Interviewer: The target is an ArsR/SmtB family metalloregulator transcription factor from Pseudomonadota: MQAVTIQPETIFRSLADETRLRIIHLMAVTGEEACLCELADSLLEPPYKLSRHLKILRQAGLLSSYKDGRWVYHRLVAEPACLETVYAAVRALPGPDQVYRADRARFGERMGLREDGRCRVGILSGKLKHRPGETGDGHETPSRHNGQTKHFGTKVAS

The starting nanobody, numbered sequentially along its chain, is: EVQLVESGGGLVQAGGSLRLSCAASGRTSSIYDMGWFRQAPGKERTFVARINLVINRTYYADSVKGRFTISRDNAKNTVYLQMNSLKPEDTAIYYCAASDRANGNPTYNYWGQGTQVTVSS

The two are predicted to dock like this:
Amino acid sequence: MQAVTIQPETIFRSLADETRLRIIHLMAVTGEEACLCELADSLLEPPYKLSRHLKILRQAGLLSSYKDGRWVYHRLVAEPACLETVYAAVRALPGPDQVYRADRARFGERMGLREDGRCRVGILSGKLKHRPGETGDGHETPSRHNGQTKHFGTKVAS
Amino acid sequence: EVQLVESGGGLVQAGGSLRLSCAASGRTSSIYDMGWFRQAPGKERTFVARINLVINRTYYADSVKGRFTISRDNAKNTVYLQMNSLKPEDTAIYYCAASDRANGNPTYNYWGQGTQVTVSS
């Protein structure tokens, strides 16, 4: 049986980018899975840019994704166990702490918009809805807030 | 290392309320998530509620949603479970749990010794 092995340099090459580090840092610090819209509003980055970064991280073996309804959820890959050491290193980075704190704050607000633990609300930032060269309306659409969430936990998961 | 101590269990009549407390001590700065699990006699331990301490987000099992509330005292490293409208089927040992791992779904690697909750009819 042939084992699939991700080359170590591929892992580190995938992390050699400001935006990809912000994605991994946010997910490693919070321990939450996220959809594209949540990441876009958390980082204040356009969805088309983030989609490309998420693909790079997934191809490097750091993210896995699944579809639930019309939403795609991304999560950190837990195996092999050495990846937890990589995530711990990212969490420990002294880097742009103010940026990481702002990302976390906006992410927390986005998590409050989930219904039954699932994404229901698209991108909220008006400027993220505009493509370069489009006429923008500039306003944000208010969304209904649903605070309830559903979660299944196992007492021992590894 | 992290130590978790539960308190607040006891005997209560159906329809009543109890508030459980879980005090965390030790190296608590790396804890991302704390939760409550319960184990009825002869049954497996099941999820009740959890709170993500980084983003202050709460999650509940369907069986307790609307009746139980998990919360945190920011000043005391303590997590609470307010249990209202208690039913005999809520009778169990309630365990506090904590996680210092970021792997998408919380993996709880610290556990308390449990506190008994008994709901009489």

How does it sit?

Designer: All structures and binding outcomes here are model predictions, not measurements. In CDR2, binder R50, N52 and Y59 surround target E32, while binder V54 and I55 lie against helices bearing target V29 and M111. CDR1 touches target V29 and R91, and CDR3 reaches target A28 and A78.

Interviewer: What do R57Y and G104F do?

Designer: Binder R57 rests on target M111 and G112, and binder G104 grazes target G31 through E33. The mutant ranks higher and becomes the parent for further substitutions. Tyrosine keeps the M111 contact, while phenylalanine meets target E33 and R75 and forms a backbone hydrogen bond with G31. That added packing may help.

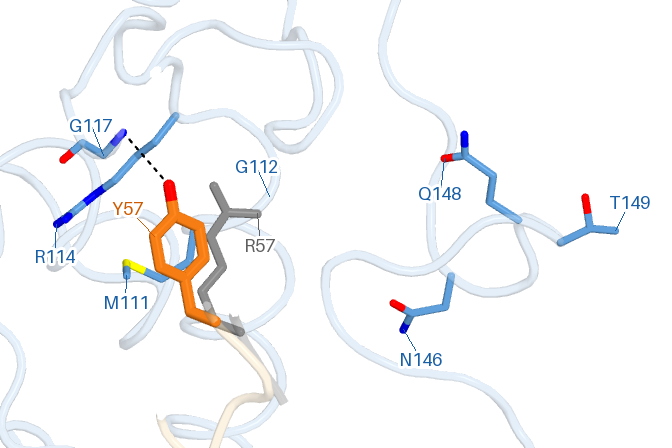
R57Y beside target M111 and G112, with the old side chain gray, the new orange and target residues blue. Here and below, any dashes link polar atoms that lie close in one sampled model; some don't hold up in repeat predictions, and the text doesn't count them.

Interviewer: And N52D, Y57F and F104Y?

Designer: Binder N52 hydrogen-bonds to target E32 and the T30 backbone; the aromatics touch target M111, E33 and R75. This ranks far lower, with no reliable pose. Aspartate might repel target E32.

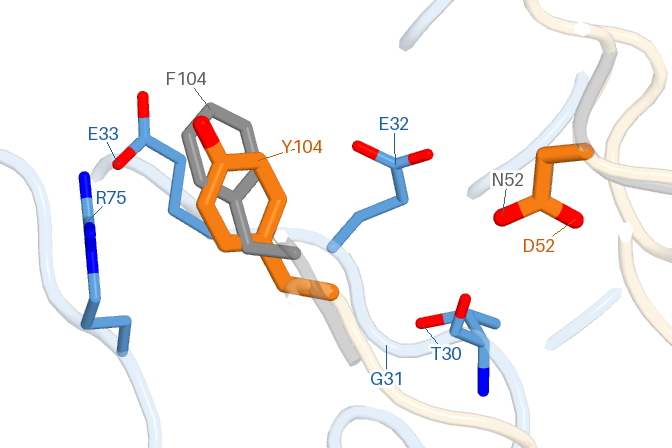
F104Y and N52D overlaid on the parent's pose, near target T30, E32 and R75.

Interviewer: What about Y57V with Y59K?

Designer: Binder Y57 touches target M111, and binder Y59 hydrogen-bonds to target E32. The pair ranks much lower. Valine still reaches M111, but lysine finds no stable partner and the pose moves, suggesting that one or both rings help seat CDR2.

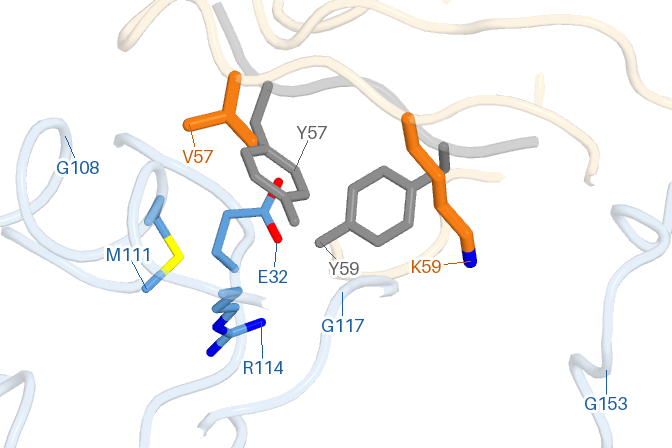
Y57V and Y59K near target E32 and M111.

Interviewer: I55P with F104Y?

Designer: Binder I55 contacts target E32, F107, G108 and M111; binder F104 lies against target E33 and R75. The ranking falls steeply, and no dependable pose emerges. Proline may distort CDR2, though F104Y could also contribute.

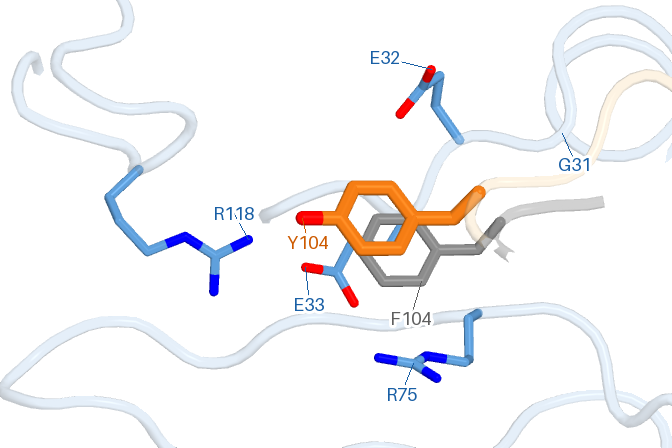
F104Y overlaid on the parent's pose, near target E33 and R75.

Interviewer: How about D33Q and I55V?

Designer: Binder D33 has no steady partner, while I55 spans the patch just described. This mutant ranks higher and is carried forward. Valine touches target G108, glutamine brushes target E32, and in the shifted pose binder R50 forms a salt bridge with E32. Removing negative charge near that glutamate plausibly helps.

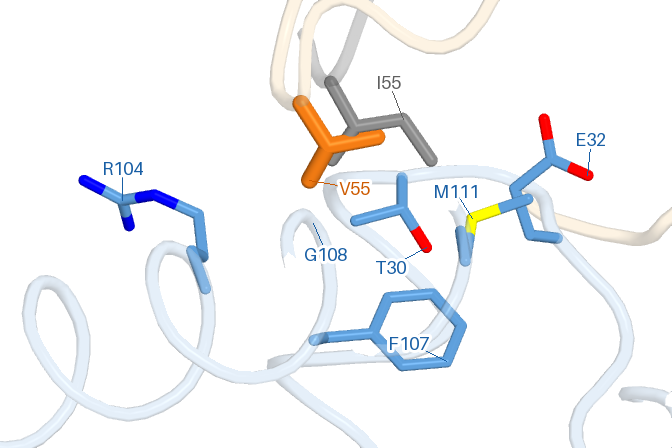
I55V near target F107, G108 and M111.

Interviewer: F104V with N105T?

Designer: Binder F104 now touches target E32, E33 and R75; binder N105 has no regular contact. The ranking is essentially unchanged, so the parent stays. Valine settles on target L76 and threonine skims A78, perhaps compensating for the missing ring.

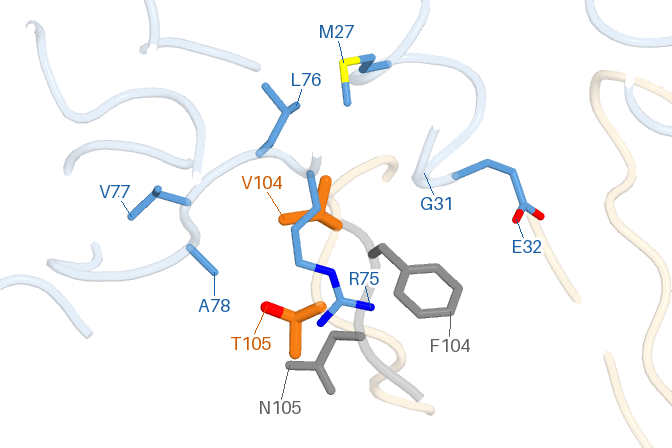
F104V and N105T near target R75, L76 and A78.

Interviewer: What happens with Y32L, S99D and N103S?

Designer: Binder Y32 contacts target T30 and G31, binder S99 nothing consistently, and binder N103 target L76 and A78. Ranking higher, this becomes the parent. Leucine meets target V29, while aspartate stays unengaged. Serine keeps the old contacts and adds target Y87 and hydrogen bonds to E84. These may anchor CDR3, though no substitution is isolated.

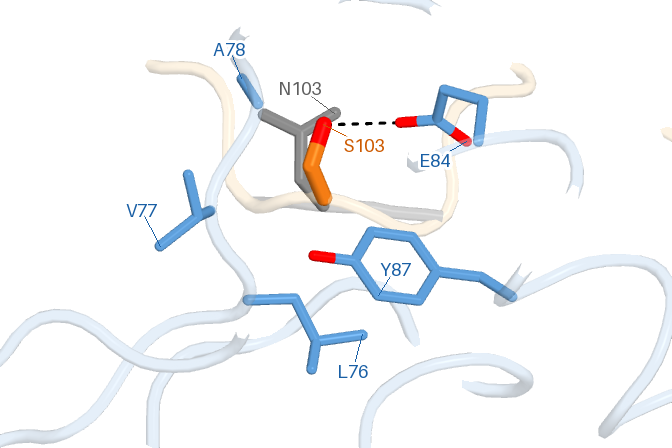
N103S near target L76, E84 and Y87.

Interviewer: And R50Y with S103N?

Designer: Binder R50 pairs with target E32 and touches F152; binder S103 bonds to target E84 through both backbone and side chain. The mutant ranks lower. Tyrosine trades the salt bridge for a hydrogen bond, and asparagine loses the backbone bond. Either loss could matter.

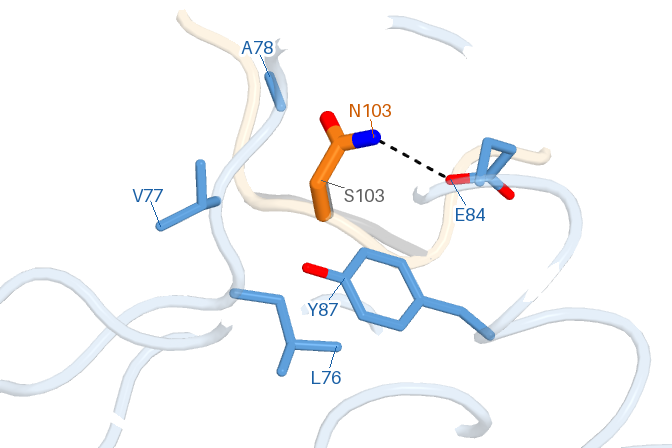
S103N near target A78, E84 and Y87.

Interviewer: Y57F and T107N?

Designer: Binder Y57 and T107 rest on target M111 and A157, respectively. This ranks lower than the parent. Phenylalanine retains M111, but binder N107 and W111 both lose target A157, possibly loosening the hold on the target's tail.

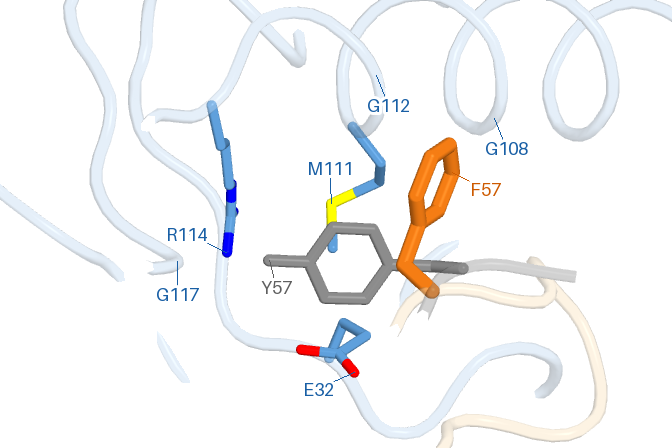
Y57F near target M111 and R114.

Interviewer: What about M34S and N105S?

Designer: Binder M34 has no consistent target contact, and binder N105 just brushes target A78. The mutant ranks higher, and both substitutions are kept. Binder S105 makes a backbone hydrogen bond to target K155, which may secure the tail. Contacts reveal no role for binder S34.

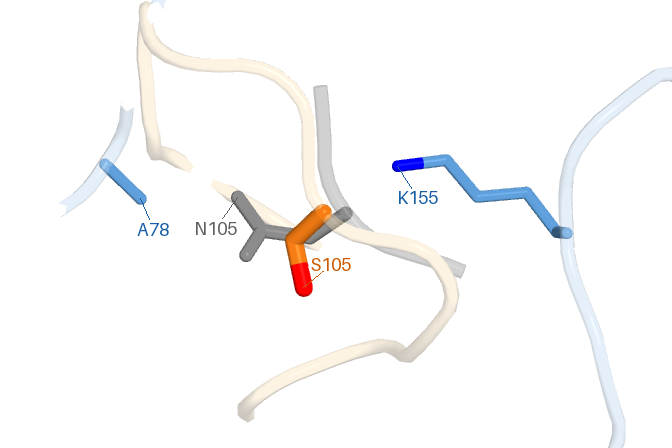
N105S near target A78 and K155.

Interviewer: R50Y with A102W?

Designer: Binder R50 engages target E32, G153 and K155. Binder A102 sits against target A28 and Y87, its backbone bonding to E84. This ranks far lower. Tyrosine keeps only a hydrogen bond to E32, while tryptophan lies on target E84 and A88 without the backbone bond. Lost charge pairing and added bulk may both disturb the fit.

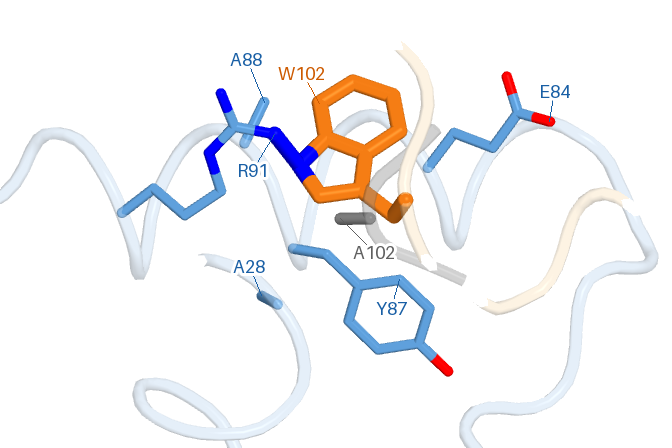
A102W near target A28, E84, Y87 and A88.

Interviewer: L32Y and V54I?

Designer: Binder L32 and V54 both touch target V29, with the valine also reaching T30. The ranking drops sharply. Tyrosine moves to target T30 and G31, isoleucine keeps only V29, and binder Q33 loses its bond to target G31. Crowding is a plausible cause.

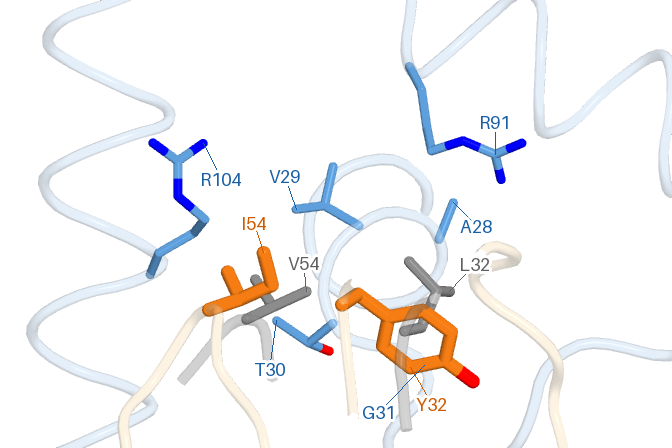
L32Y and V54I near target V29, T30 and G31.

Interviewer: How do N52K, V54I and A102Q fare?

Designer: Binder N52 bonds to target T30 and E32, the valine covers target V29 and T30, and the alanine meets target A28, E84 and Y87. The combination ranks much lower. Lysine and glutamine bond instead to the backbones of target G31 and V29, and isoleucine touches V29. The new bonds apparently cannot replace the old network.

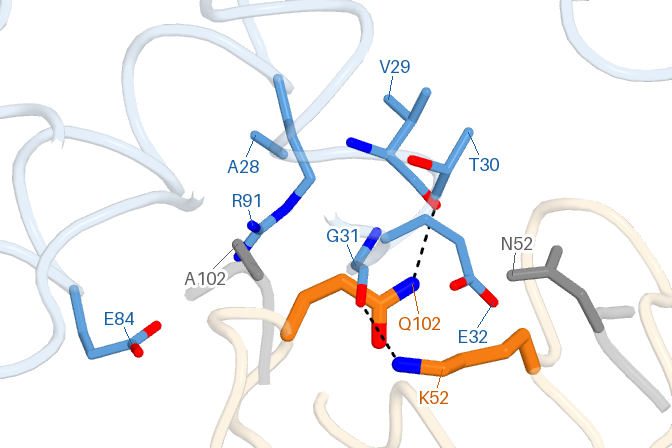
A102Q and N52K near target V29, G31 and E32.

Interviewer: V55Y, Y59K and S105D?

Designer: Binder V55 touches target R104 and G108, binder Y59 covers target D116, G117, F152 and G153, and binder S105 bonds to target K155. This ranks far lower and lacks a trustworthy pose. Crowding at binder position 55 or lost packing at 59 are only guesses.

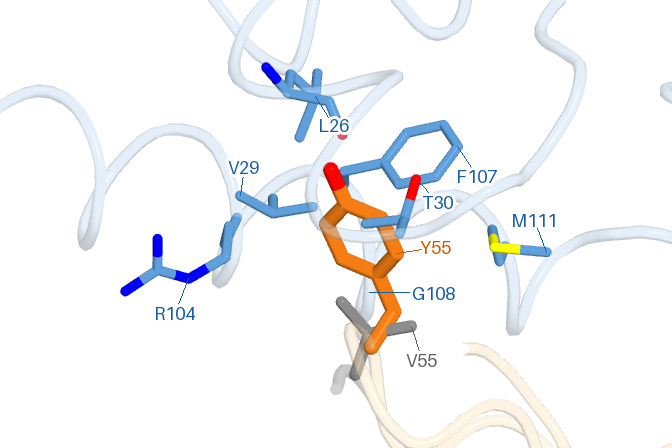
V55Y overlaid on the parent's pose, near target R104 and G108.

Interviewer: Q33M with Y57R?

Designer: Binder Q33 bonds to the backbone of target T30 and G31, and binder Y57 leans on target M111. The mutant ranks much lower, its placement uncertain. Methionine cannot reproduce glutamine's hydrogen bonds, which may contribute.

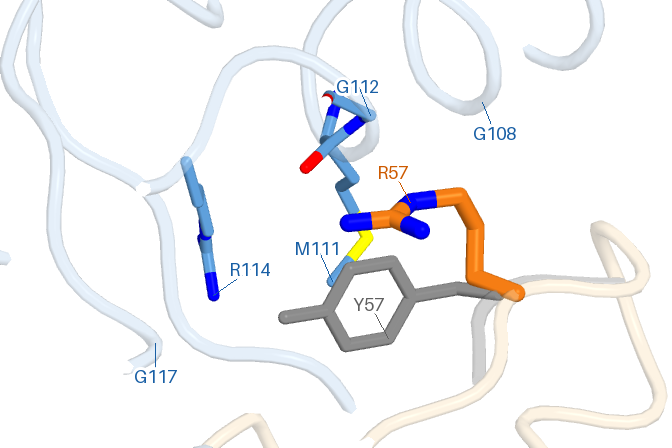
Y57R overlaid on the parent's pose, near target M111 and R114.

Interviewer: V54D, D99G and S103T?

Designer: Binder V54 touches target V29 and T30, binder D99 grazes target K155, and binder S103 bonds to target E84. This ranks far lower. The new aspartate gains a salt bridge with target R104, but glycine has no steady contact, threonine loses the E84 bonds, and framework contacts with the tail slip. Those losses probably outweigh the gain.

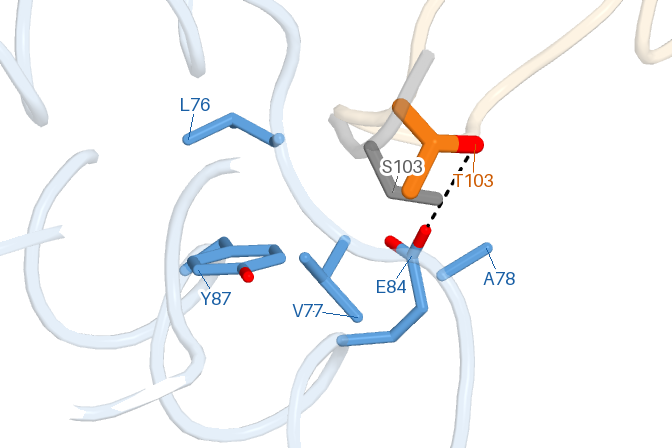
S103T near target L76, E84 and Y87.

Interviewer: Which design ranks highest overall?

Designer: The one carrying Y32L, D33Q, M34S, I55V, R57Y, S99D, N103S, G104F and N105S. It ranks far higher than the start, with a confidently predicted interface: EVQLVESGGGLVQAGGSLRLSCAASGRTSSILQSGWFRQAPGKERTFVARINLVVNYTYYADSVKGRFTISRDNAKNTVYLQMNSLKPEDTAIYYCAADDRASFSPTYNYWGQGTQVTVSS

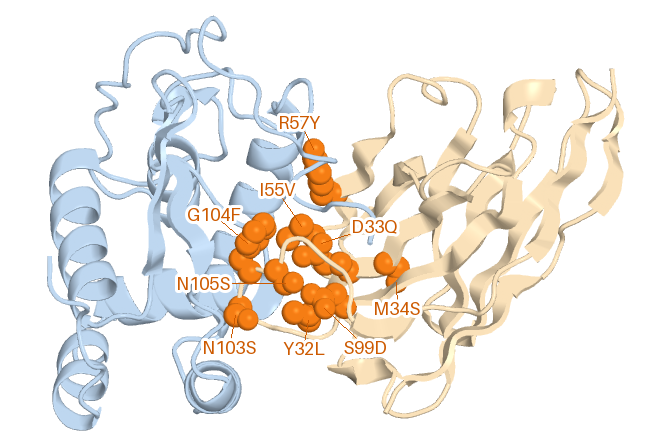
The final complex, with the target pale blue, the binder pale orange and side chains changed from the start as orange spheres.

Interviewer: What does this target want from a binder?

Designer: The predictions favor a polar network around target T30 through E32, supplied by binder Q33, N52 and positively charged R50. They favor modest aliphatic side chains at binder 32, 54 and 55 against the helices, and tyrosines at 57 and 59. In CDR3, small A102 and S103 allow bonds to target E84, position 104 appears to accept phenylalanine or valine, and S105 joins the framework in holding the target's tail.

They disfavor mutants that put charge at binder 52, 54 or 59, enlarge 102 or 103, or remove R50. Because substitutions come in groups, each of these preferences remains an inference.